The target was a DUF3783 domain-containing protein from Lachnospiraceae, and the starting design was a nanobody, a small single-domain antibody that binds mainly through three loops, CDR1, CDR2 and CDR3. Everything below, structures and outcomes alike, came from computer prediction, and none of it has been tested in the laboratory. Residues are numbered sequentially along each chain as shown, not by an antibody scheme.

Target sequence: MKETVLVFNLTDKAMKLKLEQTLFPYHVRLKKVLLSDYNKTLGTILGLSEEEDSKPEPYAGGELDSPMLIFAGIADNKLNLMLQGLRNAKVTIAHKAILTPTNIGWTPLACFEELNREHEALHQNK

Starting nanobody sequence: QVQLQESGGGLVQAGGSLRLSCAASGRTFRIIEMGWFRQAPGTEREFVAAIRWSSGRTYYADSVKGRFTISIDKAKNTVYLQMNSLKPEDTAVYYCAAITIDSDGRHNTYWGQGTQVTVSS

Predicted complex (target, then binder):
Amino acid sequence: MKETVLVFNLTDKAMKLKLEQTLFPYHVRLKKVLLSDYNKTLGTILGLSEEEDSKPEPYAGGELDSPMLIFAGIADNKLNLMLQGLRNAKVTIAHKAILTPTNIGWTPLACFEELNREHEALHQNK
Amino acid sequence: QVQLQESGGGLVQAGGSLRLSCAASGRTFRIIEMGWFRQAPGTEREFVAAIRWSSGRTYYADSVKGRFTISIDKAKNTVYLQMNSLKPEDTAVYYCAAITIDSDGRHNTYWGQGTQVTVSS
């Protein structure tokens, strides 16, 4: 799999530039996910699954409440360096996850909602 | 550091059942997901099943759907694989895997040492 960072709902130009500059040395693909593609699973967006024979209508629902990053095909040591770089550059995107067997079949919205549930659980336990 | 300890492998006749267990232990860690992979001699390690720790959502390889069930015991930091209707082609070393995240947001993937499952015809 090609090393990829999926970028959702990142419209702040300054933050987008910081993200791009920070991740450039790692030679990963940055893929902006269009709202019209939110009807697809993460795996389909990454090209890891075949699209259906019919061409369904583009997603017409709402955008995520905040930006999200999905890291796919990146080994732990490299990923952890990239994450530290983002912290150092003040790239403050709270919803970050890696692609896993359980979430590869989720839509962007389903993944975002799961990250919210996980964040709420951690906050309550503090 | 997280250690994964598998158990429950062995020899079983085709059509039989086995239950694998994998307990996670070590320093403070938060489990995001656990799963099982397997490898037969001369093949690549292949995915079998995974479970998302917080929600309990599961995913299975097509070759095991309907025969294998993954489950967890959060209090014991343990994942299980119930393997029913076993076939000779299920013969492999089964590896437990865990994806963790620490308070600094670091991701780590840990593997067990594996347990042999042998299904005789």

In the predicted complex, the nanobody sat across a loop of the target (Thr100, Pro101, Thr102, Trp106), a neighboring strand (Lys96 to Ile98) and several helices. In CDR1, the binder's Glu33 hydrogen-bonded to target Thr100 and Thr102, while its Arg30 lay against Leu122. In CDR2, Arg52 formed a salt bridge with Glu118 and rested on Thr102 and Trp106. Framework Phe47, with Ala50 and Tyr59 of CDR2, covered Pro101. In CDR3, Ile99 met Ile98 and Thr100, His107 met Leu79 and Ile98, and Thr109 hydrogen-bonded to Asp76. Two spots looked less comfortable: the binder's Arg57 and Arg106 lay near target Arg117 and Arg87, like charges facing each other.

At each step, one or two substitutions were made in the parent sequence, the best design so far.

## Step 1: E33Q and N108R

This pair was expected to be a much weaker binder than the parent sequence, which stayed unchanged. Glu33, in CDR1, had hydrogen-bonded to Thr100 and Thr102; Asn108, in CDR3, only grazed Asp76 and Asn80. The variant had no trustworthy predicted placement, so its new contacts could not be read. Gln33 is close to glutamate in size but carries no charge, which may have mattered; the bulky, charged Arg108 may equally have been to blame.

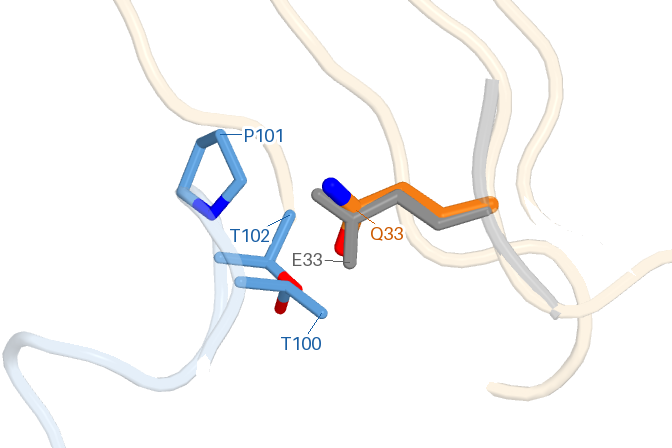
Close-up of E33Q laid onto the earlier pose, with the old side chain in gray, the new one in orange and target residues Thr100, Pro101 and Thr102 in blue. In every panel, a dashed line is a polar contact in that particular model; the text follows the consensus of the predictions, so the two can differ.

## Step 2: R30F and E33Q

Predicted binding was far weaker, and the parent sequence was kept. Arg30, in CDR1, had rested on the target's Leu122, and Glu33 had held the threonine loop. Again no dependable arrangement emerged. Phenylalanine could in principle suit a greasy leucine, so the contacts at position 30 do not explain the drop. Loss of the charge at position 33 is a possible cause, but the two substitutions were not separated.

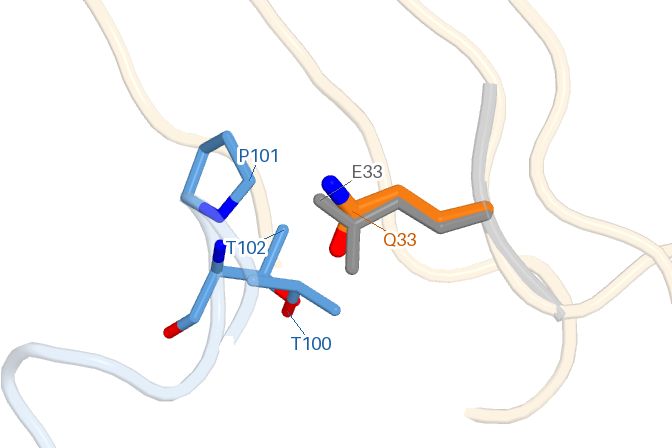
Close-up of E33Q laid onto the earlier pose, beside target residues Thr100, Pro101 and Thr102.

## Step 3: T109Y

This single substitution was expected to reduce affinity greatly, so the parent sequence stood. Thr109, near the end of CDR3, had bonded to the target's Asp76 through both its backbone and its side chain. With tyrosine there, the model could not place the binder with confidence. Tyrosine also carries a hydroxyl, but on a far larger side chain, so bulk is the likelier problem.

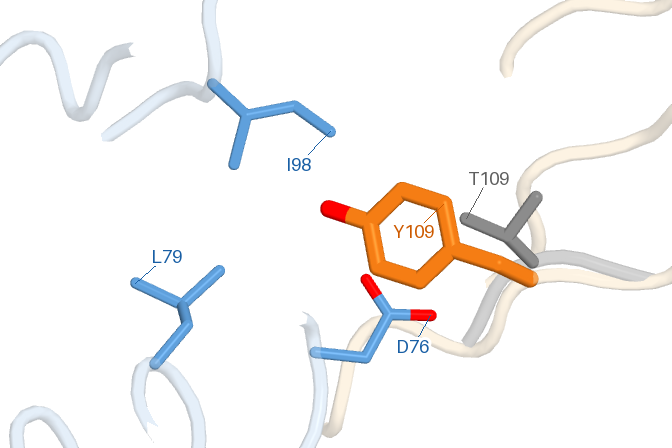
Close-up of T109Y laid onto the earlier pose, near target residues Asp76, Leu79 and Ile98.

## Step 4: T109Q

Glutamine made a much poorer predicted binder than the parent sequence and was not carried forward. The same two bonds from Thr109 to Asp76 were at stake, and the variant's pose was too uncertain to show whether either survived. Glutamine can hydrogen-bond, so polarity alone was evidently not enough. Its longer side chain probably fitted less well than compact threonine.

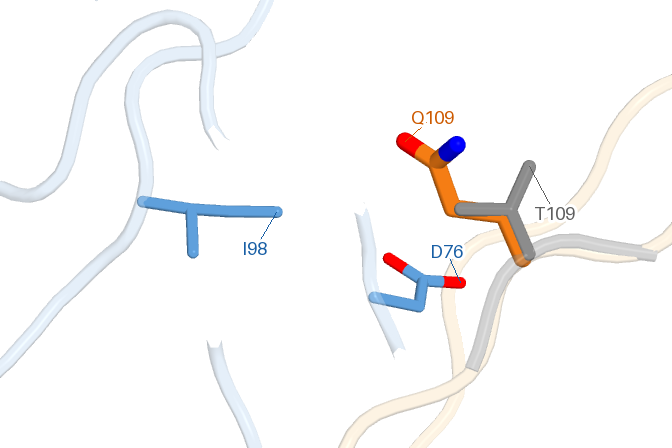
Close-up of T109Q laid onto the earlier pose, near target residues Asp76 and Ile98.

## Step 5: R30V and R52Q

Together these substitutions were expected to hurt badly, and the parent sequence remained in place. Arg30 had lain on Leu122. Arg52, in CDR2, had paired its positive charge with the target's Glu118 while resting on Thr102 and Trp106. No reliable interface was predicted for the variant. Glutamine is neutral and cannot form that salt bridge, a plausible reason for the loss, though R30V may have contributed.

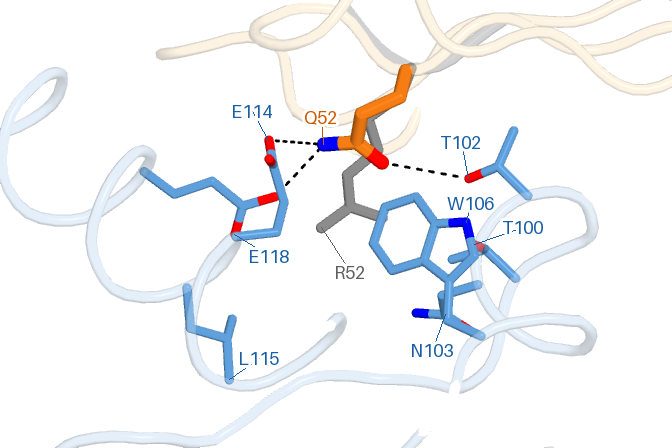
Close-up of R52Q, with target residues Thr100, Thr102, Asn103, Trp106, Glu114, Leu115 and Glu118.

## Step 6: T109N

Asparagine at position 109 was also expected to bind far more weakly, leaving the parent sequence as it was. Here too the substitution stood alone, and the lost certainty was in the region where Thr109 had bonded to Asp76. Asparagine is polar and not much larger than threonine, so gross bulk is a weaker argument here. What tyrosine, glutamine and asparagine all lacked was threonine's compact, hydroxyl-bearing side chain, which seems to have suited this spot.

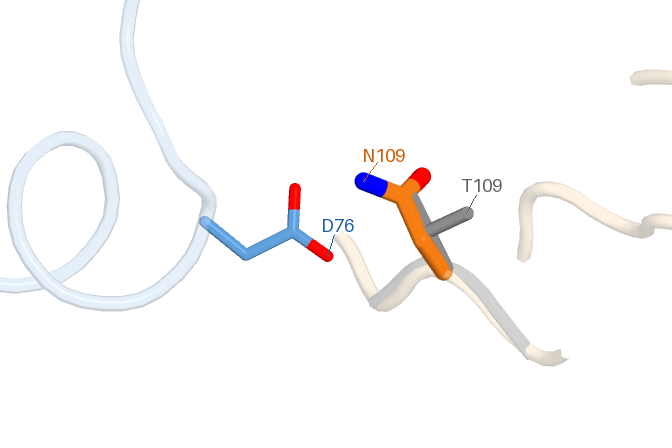
Close-up of T109N laid onto the earlier pose, beside target residue Asp76.

## Step 7: I51M and I99S

Predicted binding was much weaker than for the parent sequence, which was retained. Ile51, in CDR2, had made only slight contact with Thr102, whereas Ile99, in CDR3, had nestled against the target's Ile98 and Thr100. The variant gave no clear binding arrangement. Serine is smaller and polar, so it probably offered Ile98 a poorer greasy partner, but the effect of I51M cannot be ruled out.

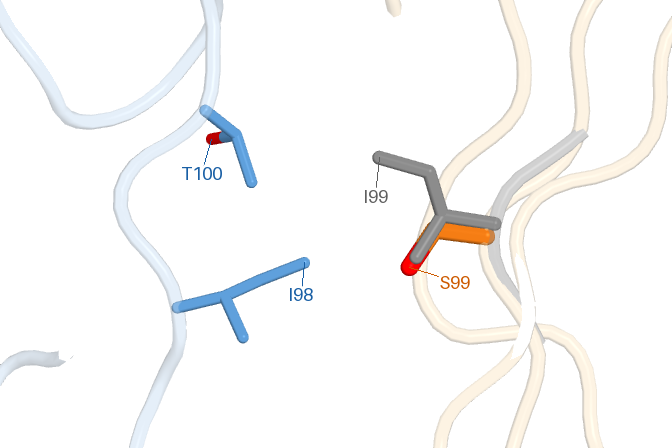
Close-up of I99S, with target residues Ile98 and Thr100.

## Step 8: E33N

This substitution, made alone, was expected to be a far weaker binder, and the parent sequence was kept. Glu33 had reached the side chains of Thr100 and Thr102 and the backbone of Thr102. Asparagine is both shorter and neutral, so it probably could not replace those bonds. The prediction offered no firm pose in which to check.

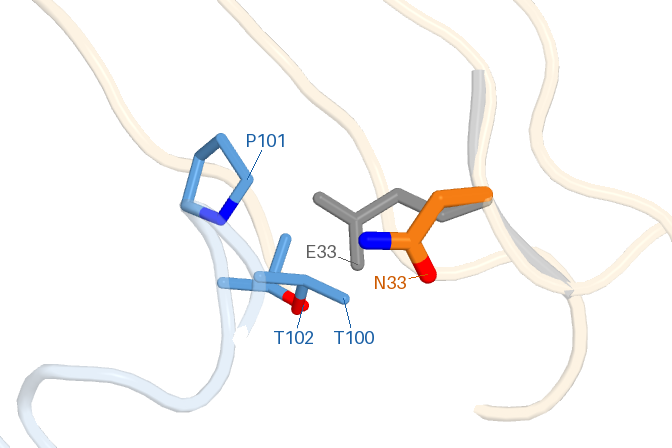
Close-up of E33N laid onto the earlier pose, beside target residues Thr100, Pro101 and Thr102.

## Step 9: I51L and D104L

The pair was a much poorer predicted binder, so the parent sequence did not change. Ile51 had little contact with the target. Asp104, in CDR3, had bonded to the target's Arg87 through its backbone, not its side chain. Leucine removes a negative charge near a positive arginine, which may have hurt, but the recorded contacts do not settle the matter, and the variant's own placement was unclear.

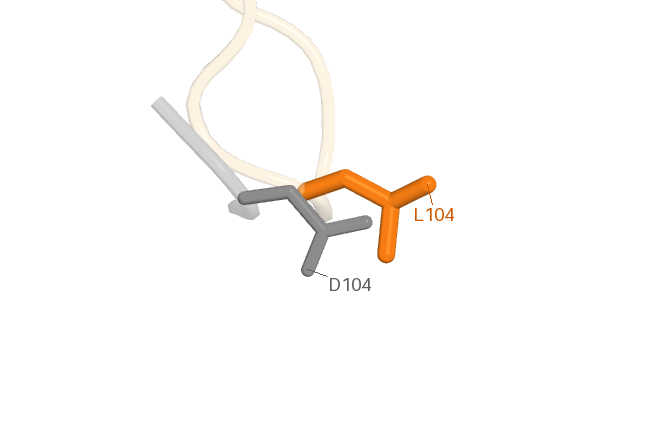
Close-up of D104L laid onto the earlier pose, with no target residue near enough to be drawn.

## Step 10: R30L and S54D

These two were expected to reduce affinity sharply, and the parent sequence held. Arg30 had covered Leu122; Ser54, in CDR2, had brushed past Glu114 and Glu118. No well-defined complex was predicted. Aspartate would have put a negative charge beside two negative glutamates, a likely source of repulsion. The share due to R30L is unknown.

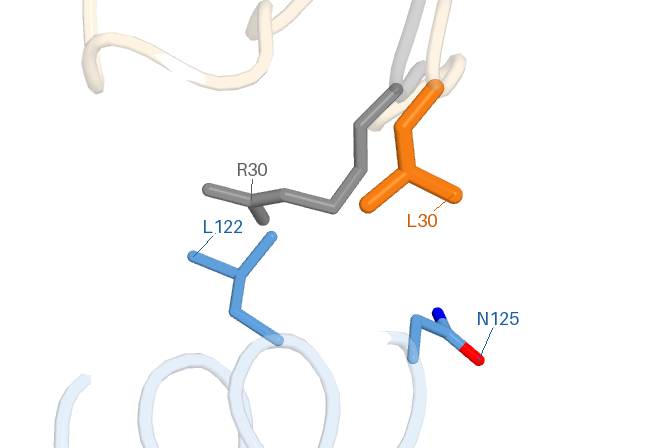
Close-up of R30L, with target residues Leu122 and Asn125.

## Step 11: H107I

This substitution was a better predicted binder, and it became part of the parent sequence. His107, in CDR3, had touched Leu79 and Ile98, with its backbone bonded to Asn80. Ile107 kept the backbone bond and the contact with Leu79, but its contact with Ile98 was no longer listed. The gain was therefore not one of extra contacts; isoleucine's greasier side chain may simply have suited Leu79 better.

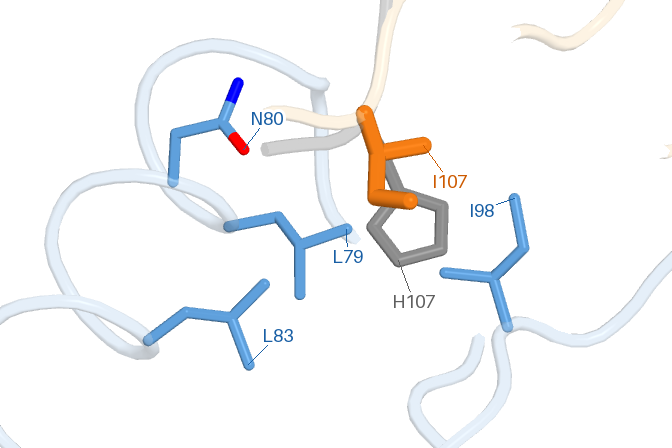
Close-up of H107I, with target residues Leu79, Asn80, Leu83 and Ile98.

## Step 12: R52S and I107T

Predicted binding was far weaker than for the new parent sequence, which stayed in place. Arg52 had bridged to Glu118 and rested on Thr102 and Trp106, while Ile107 lay on Leu79. Serine is short and uncharged, and threonine is less greasy than isoleucine, so either could have cost binding. With no confident arrangement to inspect, the two could not be told apart.

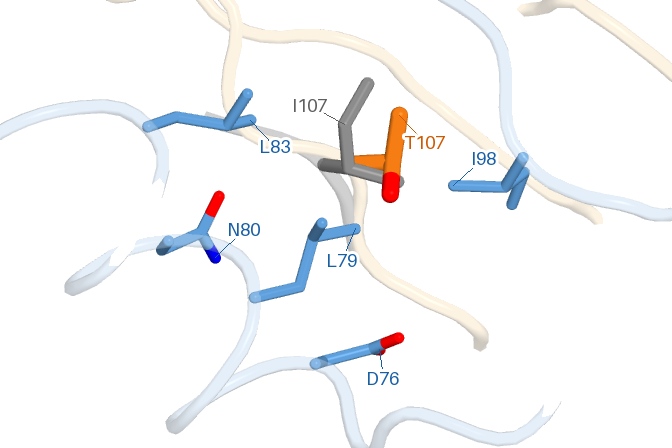
Close-up of I107T laid onto the earlier pose, near target residues Asp76, Leu79, Asn80, Leu83 and Ile98.

## Step 13: R30Y and R106N

This pair was expected to enhance affinity, and both substitutions joined the parent sequence. Arg30 had by then only skimmed the helix around Leu122, whereas Tyr30 rested firmly on that leucine, perhaps because an aromatic ring suits a greasy surface. In CDR3, residue 106 stayed against Asn80 after the change. Elsewhere, Arg52 gained a hydrogen bond to Thr100, the backbone of Ser55 bonded to Glu114, and Ile107 regained Ile98. The gain belongs to the pair.

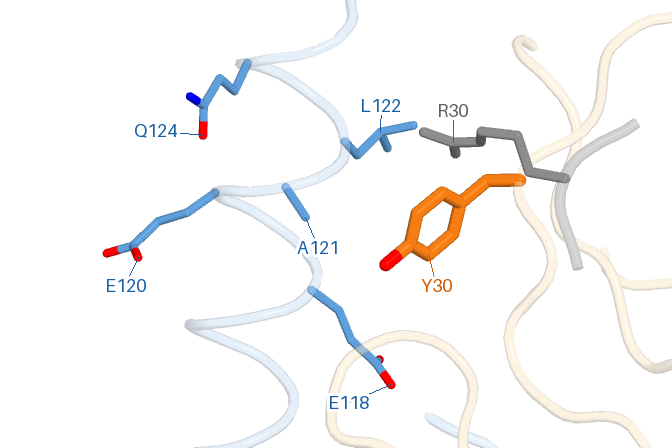
Close-up of R30Y, with target residues Glu118, Glu120, Ala121, Leu122 and Gln124.

## Step 14: I32F

Phenylalanine at position 32 was expected to be a much weaker binder, so the parent sequence was left alone. Ile32, in CDR1, had lightly touched Glu118. Phe32 reached slightly further, brushing Ile98 and Thr100 as well, yet the backbone bond from Ser55 to Glu114 and the contact between Ile107 and Leu79 disappeared. The larger ring may have disturbed its surroundings, though these modest losses hardly account for so large a drop.

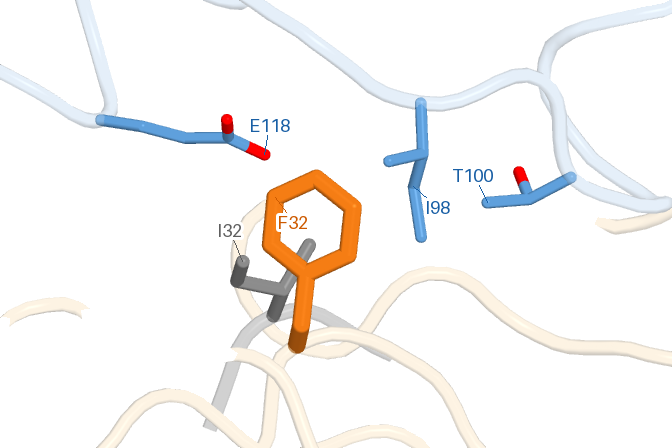
Close-up of I32F, with target residues Ile98, Thr100 and Glu118.

## Step 15: G105Y and I107H

Together these made a better predicted binder than the parent sequence, and both were carried forward. Gly105, in CDR3, had hardly met the target; Tyr105 lay against Ala94, His119, Leu122 and His123 and hydrogen-bonded to His123. His107, the original residue restored, met Ala97 and Ile98 and hydrogen-bonded to Glu118. The whole pose shifted: Arg52 added a salt bridge with Glu114, while Glu33 lost its contacts with Thr100. Tyrosine's large, aromatic surface probably helped, but the two substitutions were not tested apart.

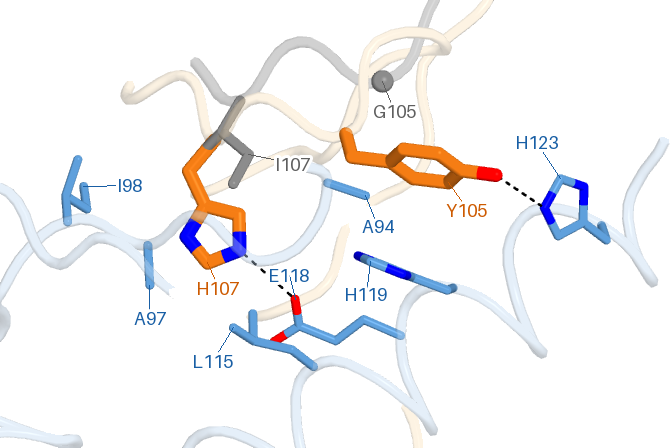
Close-up of I107H and G105Y, with the old binder laid onto the new pose near target residues Ala94, Ala97, Ile98, Leu115, Glu118, His119 and His123.

## The finished design

The last parent sequence was the best overall, and its predicted binding was far stronger than the starting design's. It differed from the start by R30Y, G105Y and R106N, since position 107 had returned to histidine.

Final nanobody sequence: QVQLQESGGGLVQAGGSLRLSCAASGRTFYIIEMGWFRQAPGTEREFVAAIRWSSGRTYYADSVKGRFTISIDKAKNTVYLQMNSLKPEDTAVYYCAAITIDSDYNHNTYWGQGTQVTVSS

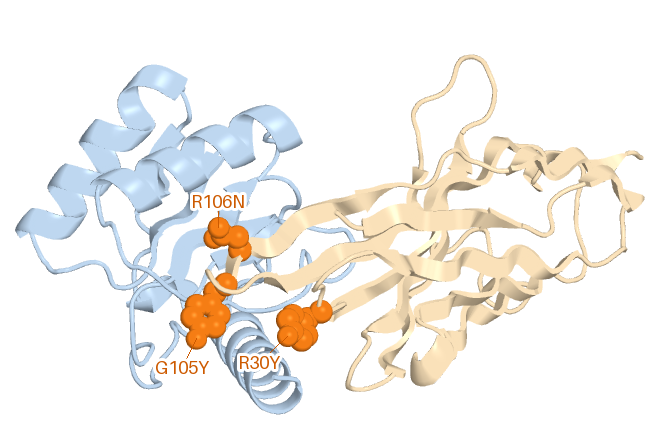
The whole final complex, with the target in pale blue, the binder in pale orange and the side chains that differ from the start as orange spheres.

## What this target wants from a binder

The predictions favored a binder that reads three neighboring surfaces. At the threonine loop, they favored glutamate at position 33: asparagine alone failed, and glutamine failed in both pairs that included it. Facing Glu114 and Glu118, they favored a long, positive arginine at position 52, though its replacements were never tried alone. An added negative charge there, as in S54D, is best avoided.

Near Leu122, aromatic side chains looked useful: Tyr30 and Tyr105 both rested on it in the final model. Each arrived with a partner, however, and Phe30 had failed alongside E33Q, so an aromatic ring is no guarantee. Position 107 depended on its setting, with isoleucine favored in the earlier pose and histidine in the shifted one, beside Tyr105.

Small changes in shape also mattered. Ile32 was preferred to phenylalanine, and Thr109 to tyrosine, glutamine or asparagine. Thr109 was tested only in the original pose, and its bonds to Asp76 were not among the final model's main contacts, so that lesson may not carry over fully.